# Changing a nanobody's loops against an anti-sigma factor antagonist

The surface this nanobody covers is a helical face, where nonpolar side chains lie among polar and charged ones. It belongs to an anti-sigma factor antagonist from Desulfonatronospira, possibly shown here as a single domain.

Target sequence: MERVHIEDKGNMLIVDISREMTMEIVDDLKKEFEDLFSRPWQVMALDLSGVAFMDSAGIGFVTALNNRSLQEGRKFCLLNPSEQVIKTLKLVNLWDLFATYPSLEEISRSLNLEQS

Starting nanobody: QVQLVESGGGLVQTGGSLRLSCAASGRTQIIFGMGWFRQAPGKEREFVSSIDVLDGSTFYANSVKGRFTISRDNAKNTVYLQMNSLKAEDTAVYYCAATDGFDDLRSGDYSNYYWGQGTQVTVSS

A model of the two together, with the target as the first chain:
Amino acid sequence: MERVHIEDKGNMLIVDISREMTMEIVDDLKKEFEDLFSRPWQVMALDLSGVAFMDSAGIGFVTALNNRSLQEGRKFCLLNPSEQVIKTLKLVNLWDLFATYPSLEEISRSLNLEQS
Amino acid sequence: QVQLVESGGGLVQTGGSLRLSCAASGRTQIIFGMGWFRQAPGKEREFVSSIDVLDGSTFYANSVKGRFTISRDNAKNTVYLQMNSLKAEDTAVYYCAATDGFDDLRSGDYSNYYWGQGTQVTVSS
């Protein structure tokens, strides 16, 4: 799918979404992510740097990814969300559910601290 | 962990009305869709109506359009089904259902939904 770019580093799966997260797009993303959940990653980093807007379907989808990852004993985080996406998640009182990082380096540092 | 509790079922004459309620409790912040299904004796459970928790969009099965109305109260943890102009074919156990934002109540993958216990609706002639 041209909308999703995946960088599989074994333990970490970096998923870059290159468009808005709206109802029209979310159905296509479901197919991609069903496949991704079948893989043996332990951290999924959802790169939202290319996402300027999320509607209710997009918000619900990202929230579900987080919850389902945690239910499987895996970690989920948002990478570089825009100010608009952050404000949207705060407005609906969901921001505090997410671990967020401005870069992959920050994610790696956080993981090393948890393992040490 | 989400619990759904239905109420409002009962016996009503053809042409009558009933109002069903479904209250959600537990981890309700993960619920992004709520709705109603029904199952008549000897038949498969079928979709009736749903509402999106964030934007309020509603959907109806063709068999109930214009007669049933789904709504959600200000607390956002309770949904209602107003059933008007009831027919004998509406007789069924009505189940409240909820899903997170990954699934859609219209998709038919019932194993991923949270379910209530059901409430009986009987329409007599």

Structures and effects alike are computed, not measured, with each effect reflecting how a predictive model judges the interface. Numbering runs sequentially along each chain, without an antibody scheme. Every change is to the binder, and each trial is made from and compared with the best design so far, called the reference.

## Trial 1: D103->N, D104->N

What happens when these CDR3 aspartates lose their charge? The pair is predicted to be strongly deleterious, leaving no reliable pose. Binder D103 forms a salt bridge with target R68, while binder D104 only grazes target K30. Asparagine cannot form that bridge, a plausible cost, though the changes are not tested separately.

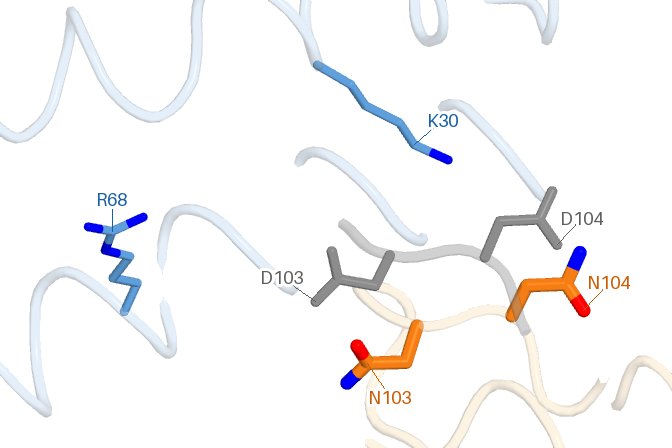
D103->N and D104->N beside target K30 and R68, with old side chains gray, new ones orange and target residues blue. Each close-up shows one of several predicted models, with close polar atoms joined by dashes; the text goes by what most predictions agree on, which may be fewer bonds.

## Trial 2: F32->S, F102->W, D104->T

How do a CDR1 serine and a CDR3 tryptophan and threonine fare together? They are predicted to be highly deleterious, and the binder's placement becomes uncertain. Binder F32 lies against target I59, G60, T63 and L94, a largely nonpolar patch that serine probably covers poorly. Binder F102, nestled among target K30, F33, E34, F61, L65 and R68, changes too, so the cause is unresolved.

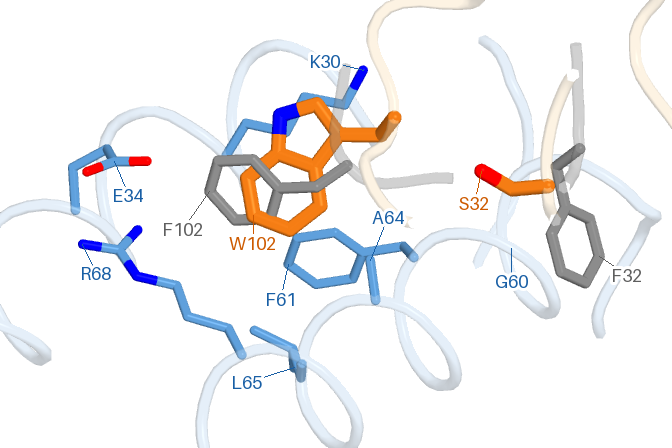
F102->W and F32->S with target K30, E34, F61, L65 and R68.

## Trial 3: L54->I

Does side-chain branching matter in CDR2? Here the change is predicted to be deleterious, with no dependable pose. Binder L54 rests on target S56 and I59. Isoleucine is equally large but branches nearer the backbone, which may fit less well in this setting.

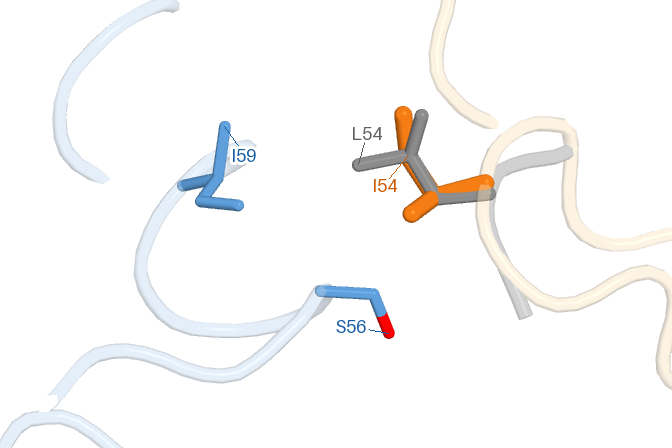
L54->I beside target S56 and I59.

## Trial 4: Q29->H, Y114->T

What comes of altering the interface's fringe? The result is predicted to be strongly deleterious, and the complex cannot be modelled confidently. Binder Q29 in CDR1 merely brushes target L94 and L97, as binder Y114 in CDR3 does target Q71. Such faint contacts do not explain the loss.

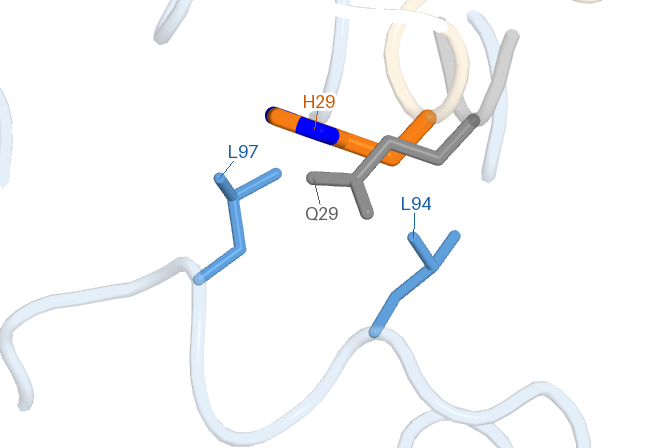
Q29->H beside target L94 and L97.

## Trial 5: I30->Y, F102->W

What do larger side chains in CDR1 and CDR3 do? Together they are predicted to be beneficial, and this design becomes the reference. Binder I30 leans on target N67; tyrosine also reaches target T63 and L97 and hydrogen-bonds to target N66. Binder W102 keeps the phenylalanine's contacts, including a backbone hydrogen bond to target K30, and adds target F37. Broader packing probably helps, but neither change can claim the gain alone.

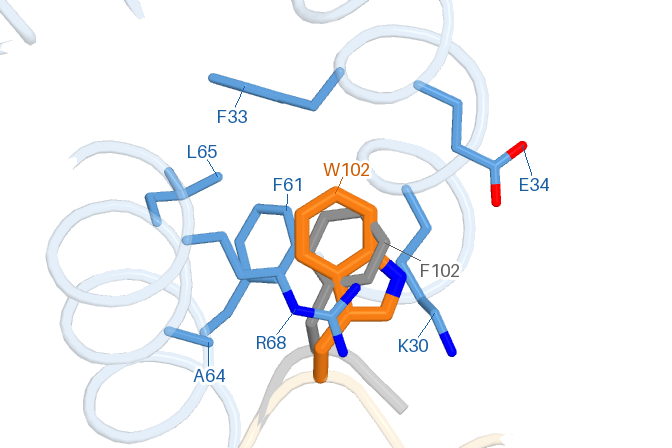
F102->W among target K30, F33, E34, F61, L65 and R68.

## Trial 6: R27->G, F32->Y, D100->S

How does the interface respond to removing charges and adding a hydroxyl to a ring? The combination is predicted to be severely deleterious, with no trustworthy pose. Binder R27 gives up the side chain that hydrogen-bonds to target N67, and binder D100 its salt bridge with target R68. Binder Y32 brings a polar tip toward the patch around target I59. Any of these could contribute.

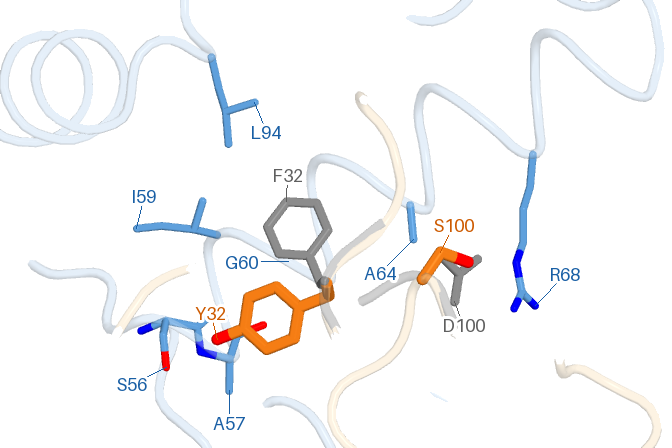
F32->Y and D100->S, overlaid on the earlier pose, near target I59, G60, A64 and R68.

## Trial 7: Q29->V, F32->L, L54->I

What follows from placing these aliphatic residues in CDR1 and CDR2? The set is predicted to be beneficial and is carried forward. The pose shifts: binder position 29 moves from target L97 to N67 and Q71, and binder L32 sits on target T63 and A64. Binder I54 retains target S56 and I59 but lacks the reference's contact with V92.

Binder Y30 and D100 gain backbone hydrogen bonds to target N67, while the salt bridge from binder D100 to target R68 disappears. Since L54->I alone is unfavorable in trial 3, its effect may depend on its neighbors.

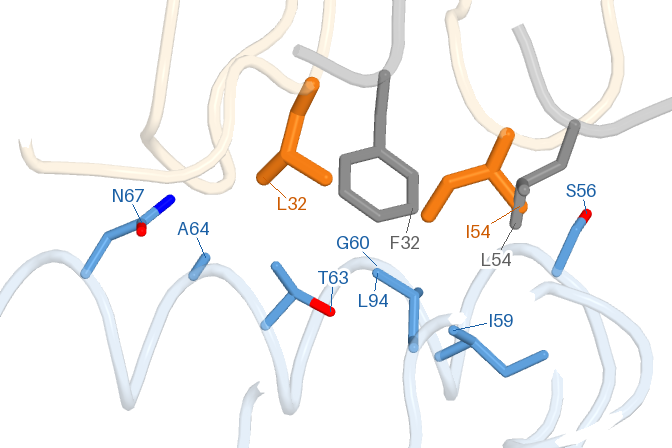
F32->L and L54->I near target S56, I59, T63 and A64.

## Trial 8: Y30->I

What does restoring the original CDR1 isoleucine do? It is predicted to be strongly deleterious. Like tyrosine, binder I30 touches target T63, L94 and L97 and keeps the backbone hydrogen bond to target N67, although binder V29 loses target Q71. The contacts explain little; perhaps the ring fills this site more fully.

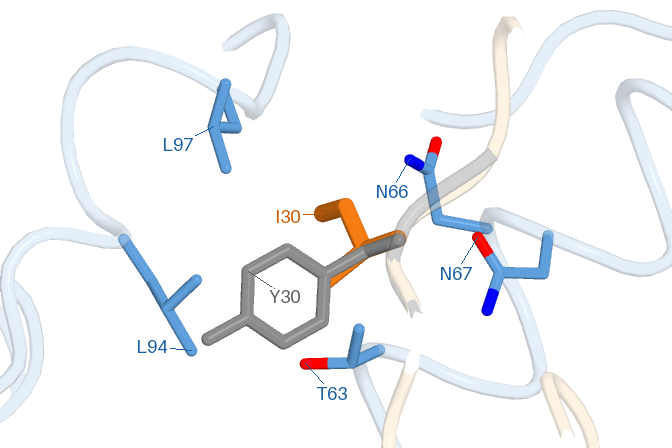
Y30->I near target T63, N67, L94 and L97.

## Trial 9: Y30->G, Y114->F

How does the binder fare without one tyrosine's side chain and another's hydroxyl? The changes are predicted to be deleterious. Binder G30 keeps only the backbone bond to target N67, and binder V29 parts from target N67 and Q71. Binder F114 cannot make the tyrosine's hydrogen bond to target Q71. Why this costs less than trial 8 is unclear.

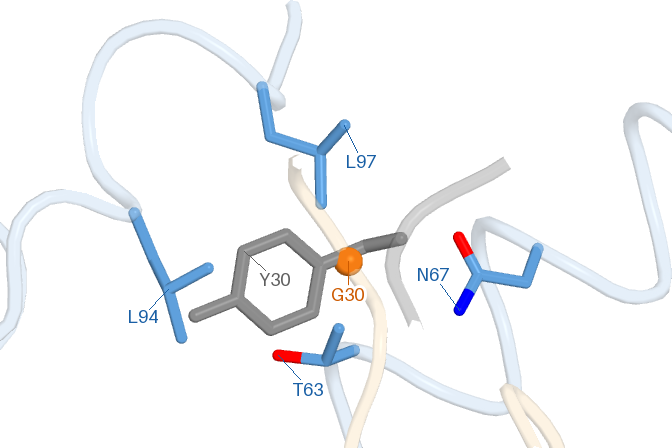
Y30->G near target T63, N67, L94 and L97.

## Trial 10: I54->L, G101->D

What if CDR2 regains leucine while CDR3 gains an acid? A strongly deleterious effect is predicted, without a credible pose. Binder I54 covers target S56 and I59, and binder G101 just skims target A64. Leucine is tolerated in earlier references, so aspartate crowding the helix or restricting the loop is a reasonable, unproven suspect.

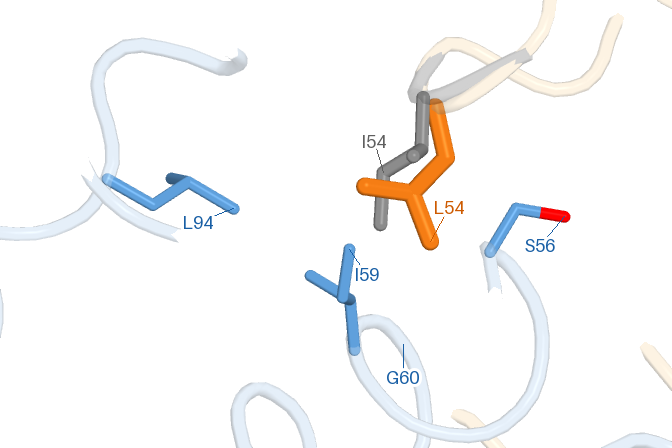
I54->L, overlaid on the earlier pose, near target S56 and I59.

## Trial 11: L32->S, I54->P, G101->K

What is the effect of a serine, a proline and a lysine across the loops? They are predicted to be highly deleterious, and no convincing pose emerges. Binder S32 offers target T63 and A64 less nonpolar surface, binder P54 may distort CDR2 over target I59, and binder K101 adds bulk beside target A64. Their shares cannot be separated.

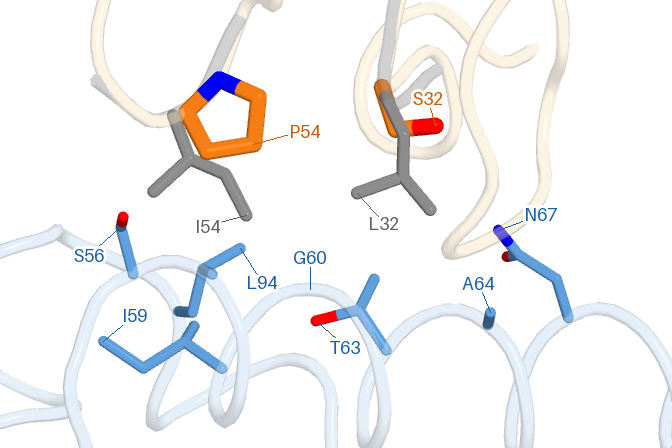
I54->P and L32->S, overlaid on the earlier pose, near target S56, I59, T63 and A64.

## Trial 12: Y30->T, W102->Q

How do smaller polar residues compare with these aromatics? The swap is predicted to be deleterious. Binder T30 keeps target T63 but loses L94 and L97. Binder Q102 touches target K30, G60 and F61 and hydrogen-bonds to the backbone of target A57, but gives up target F33, E34, F37, A64 and L65. Both positions keep their backbone bonds, suggesting that lost packing is the cost.

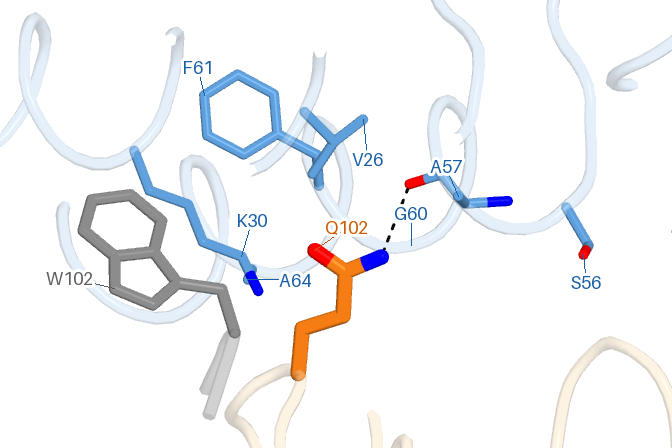
W102->Q near target K30, A57, G60 and F61.

## Trial 13: L32->Y

How does tyrosine compare with leucine here in CDR1? It is predicted to be deleterious. Binder Y32 trades target A64 for I59 and G60, keeps T63, and hydrogen-bonds to the backbone of target S56 and G60. Binder D100 regains its salt bridge with target R68 but loses its bond to target Q71, and binder D55 leaves target S56. The new bonds apparently fail to repay the disturbance.

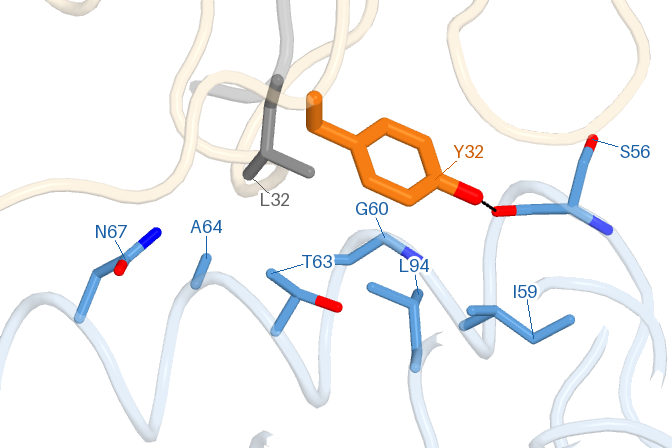
L32->Y near target S56, I59, G60, T63 and A64.

## Trial 14: V29->Q, Y114->F

What happens when both residues facing target Q71 change? The outcome is predicted to be strongly deleterious. Binder Q29 leaves target N67 and Q71 for L97, and binder F114 has no lasting target contact. Binder Y30 slides from target T63 and L94 onto N67 and L70, so displacement of CDR1 may add to the loss.

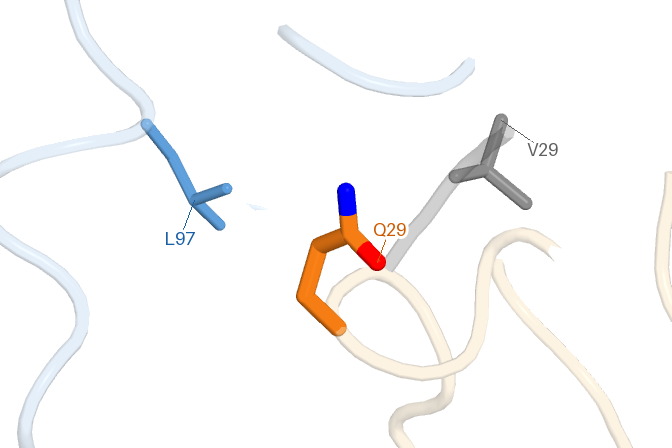
V29->Q near target L97, with the old binder overlaid on the new pose.

## Trial 15: L32->F, I54->L, W102->F

What does returning these positions to their starting residues do? The reversion is predicted to be severely deleterious, leaving the pose unresolved. It replaces the side chains on target T63 and A64, on target S56 and I59, and beside target F33 and F61. All remain hydrophobic, so shape probably matters, though no single change is isolated.

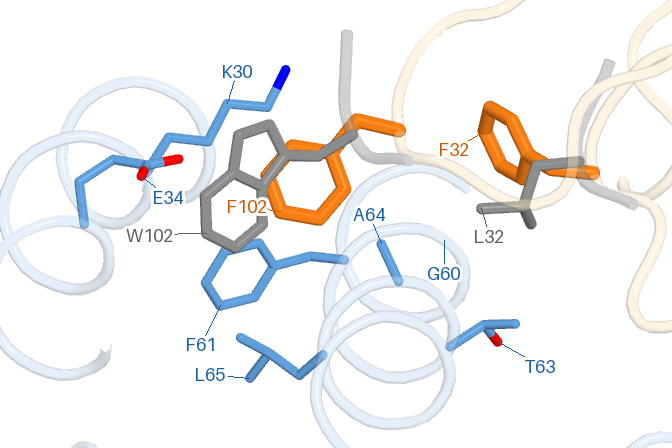
W102->F and L32->F near target K30, F61, T63, A64 and L65.

## Trial 16: D100->S

How does serine compare with this CDR3 aspartate? The change is predicted to be beneficial and gives the new reference. Binder S100 preserves the packing and backbone hydrogen bond with target N67, while dropping the bond to target Q71. No contact is gained, but with the salt bridge already absent, a small neutral residue may be cheaper to bury.

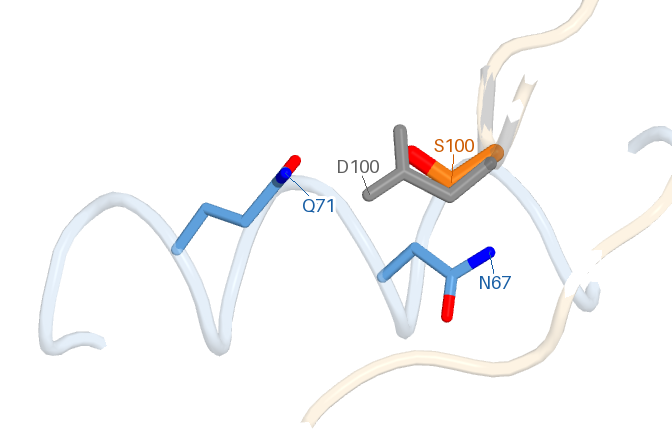
D100->S beside target N67 and Q71.

## Trial 17: G108->S, D109->E, Y113->D

What about changes further along CDR3? These are predicted to be neutral, so the reference stays. None of these binder positions holds a persistent target contact before or after, which fits the result.

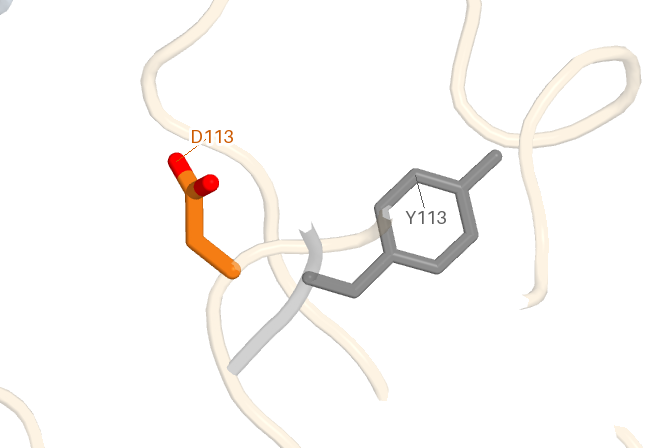
Y113->D, with no target residue close enough to draw.

## Trial 18: V29->A, I54->F

What comes of shrinking a CDR1 residue while enlarging one in CDR2? The pair is predicted to be strongly deleterious, with no reliable placement. Binder A29 may fall short of target N67 and Q71, and binder F54 may crowd target S56 and I59.

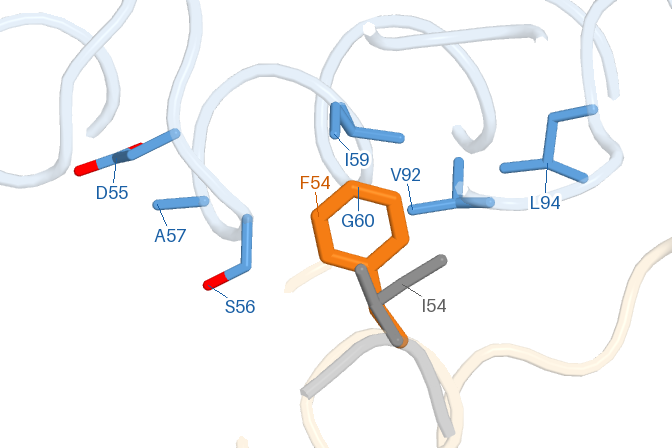
I54->F, overlaid on the earlier pose, near target S56, I59, V92 and L94.

## The resulting design

The best design comes from trial 16 and carries Q29->V, I30->Y, F32->L, L54->I, D100->S and F102->W. It is predicted to be far better than the start, with a confidently modelled interface.

Final nanobody: QVQLVESGGGLVQTGGSLRLSCAASGRTVYILGMGWFRQAPGKEREFVSSIDVIDGSTFYANSVKGRFTISRDNAKNTVYLQMNSLKAEDTAVYYCAATSGWDDLRSGDYSNYYWGQGTQVTVSS

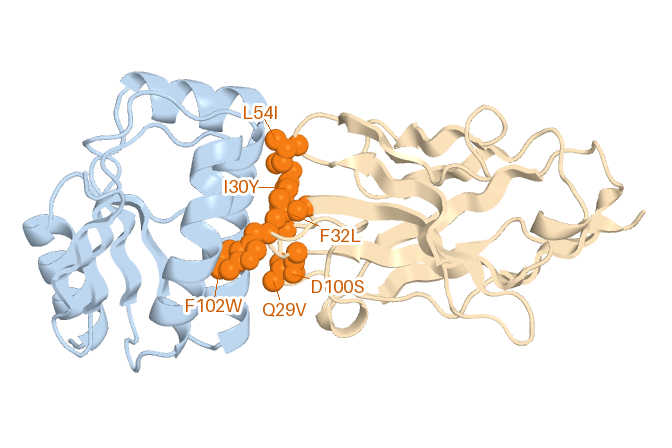
The final complex, with the target pale blue, the binder pale orange and side chains that differ from the start as orange spheres.

## What this target wants

The predictions favor aromatic anchors: binder Y30 over target T63, L94 and L97, and binder W102 among target K30, F33, E34, F61, A64 and L65. The evidence is most direct for the tyrosine. They also favor a set of compact aliphatics, with binder V29 on target N67 and Q71, binder L32 on target G60, T63 and A64, and binder I54 on target S56 and I59.

The favored polar arrangement has a small neutral residue at binder position 100 and backbone hydrogen bonds to target N67 and K30. Binder D55 bonds to target S56, binder Y114 bonds to target Q71, and binder D103 now forms its salt bridge with target K30.

The predictions argue against shrinking the anchors or placing tyrosine at binder position 32. On weaker evidence from combined changes, they also disfavor serine there, proline or phenylalanine at binder position 54, charges at binder position 101, neutralizing binder D103 and D104, and removing the hydroxyl of binder Y114.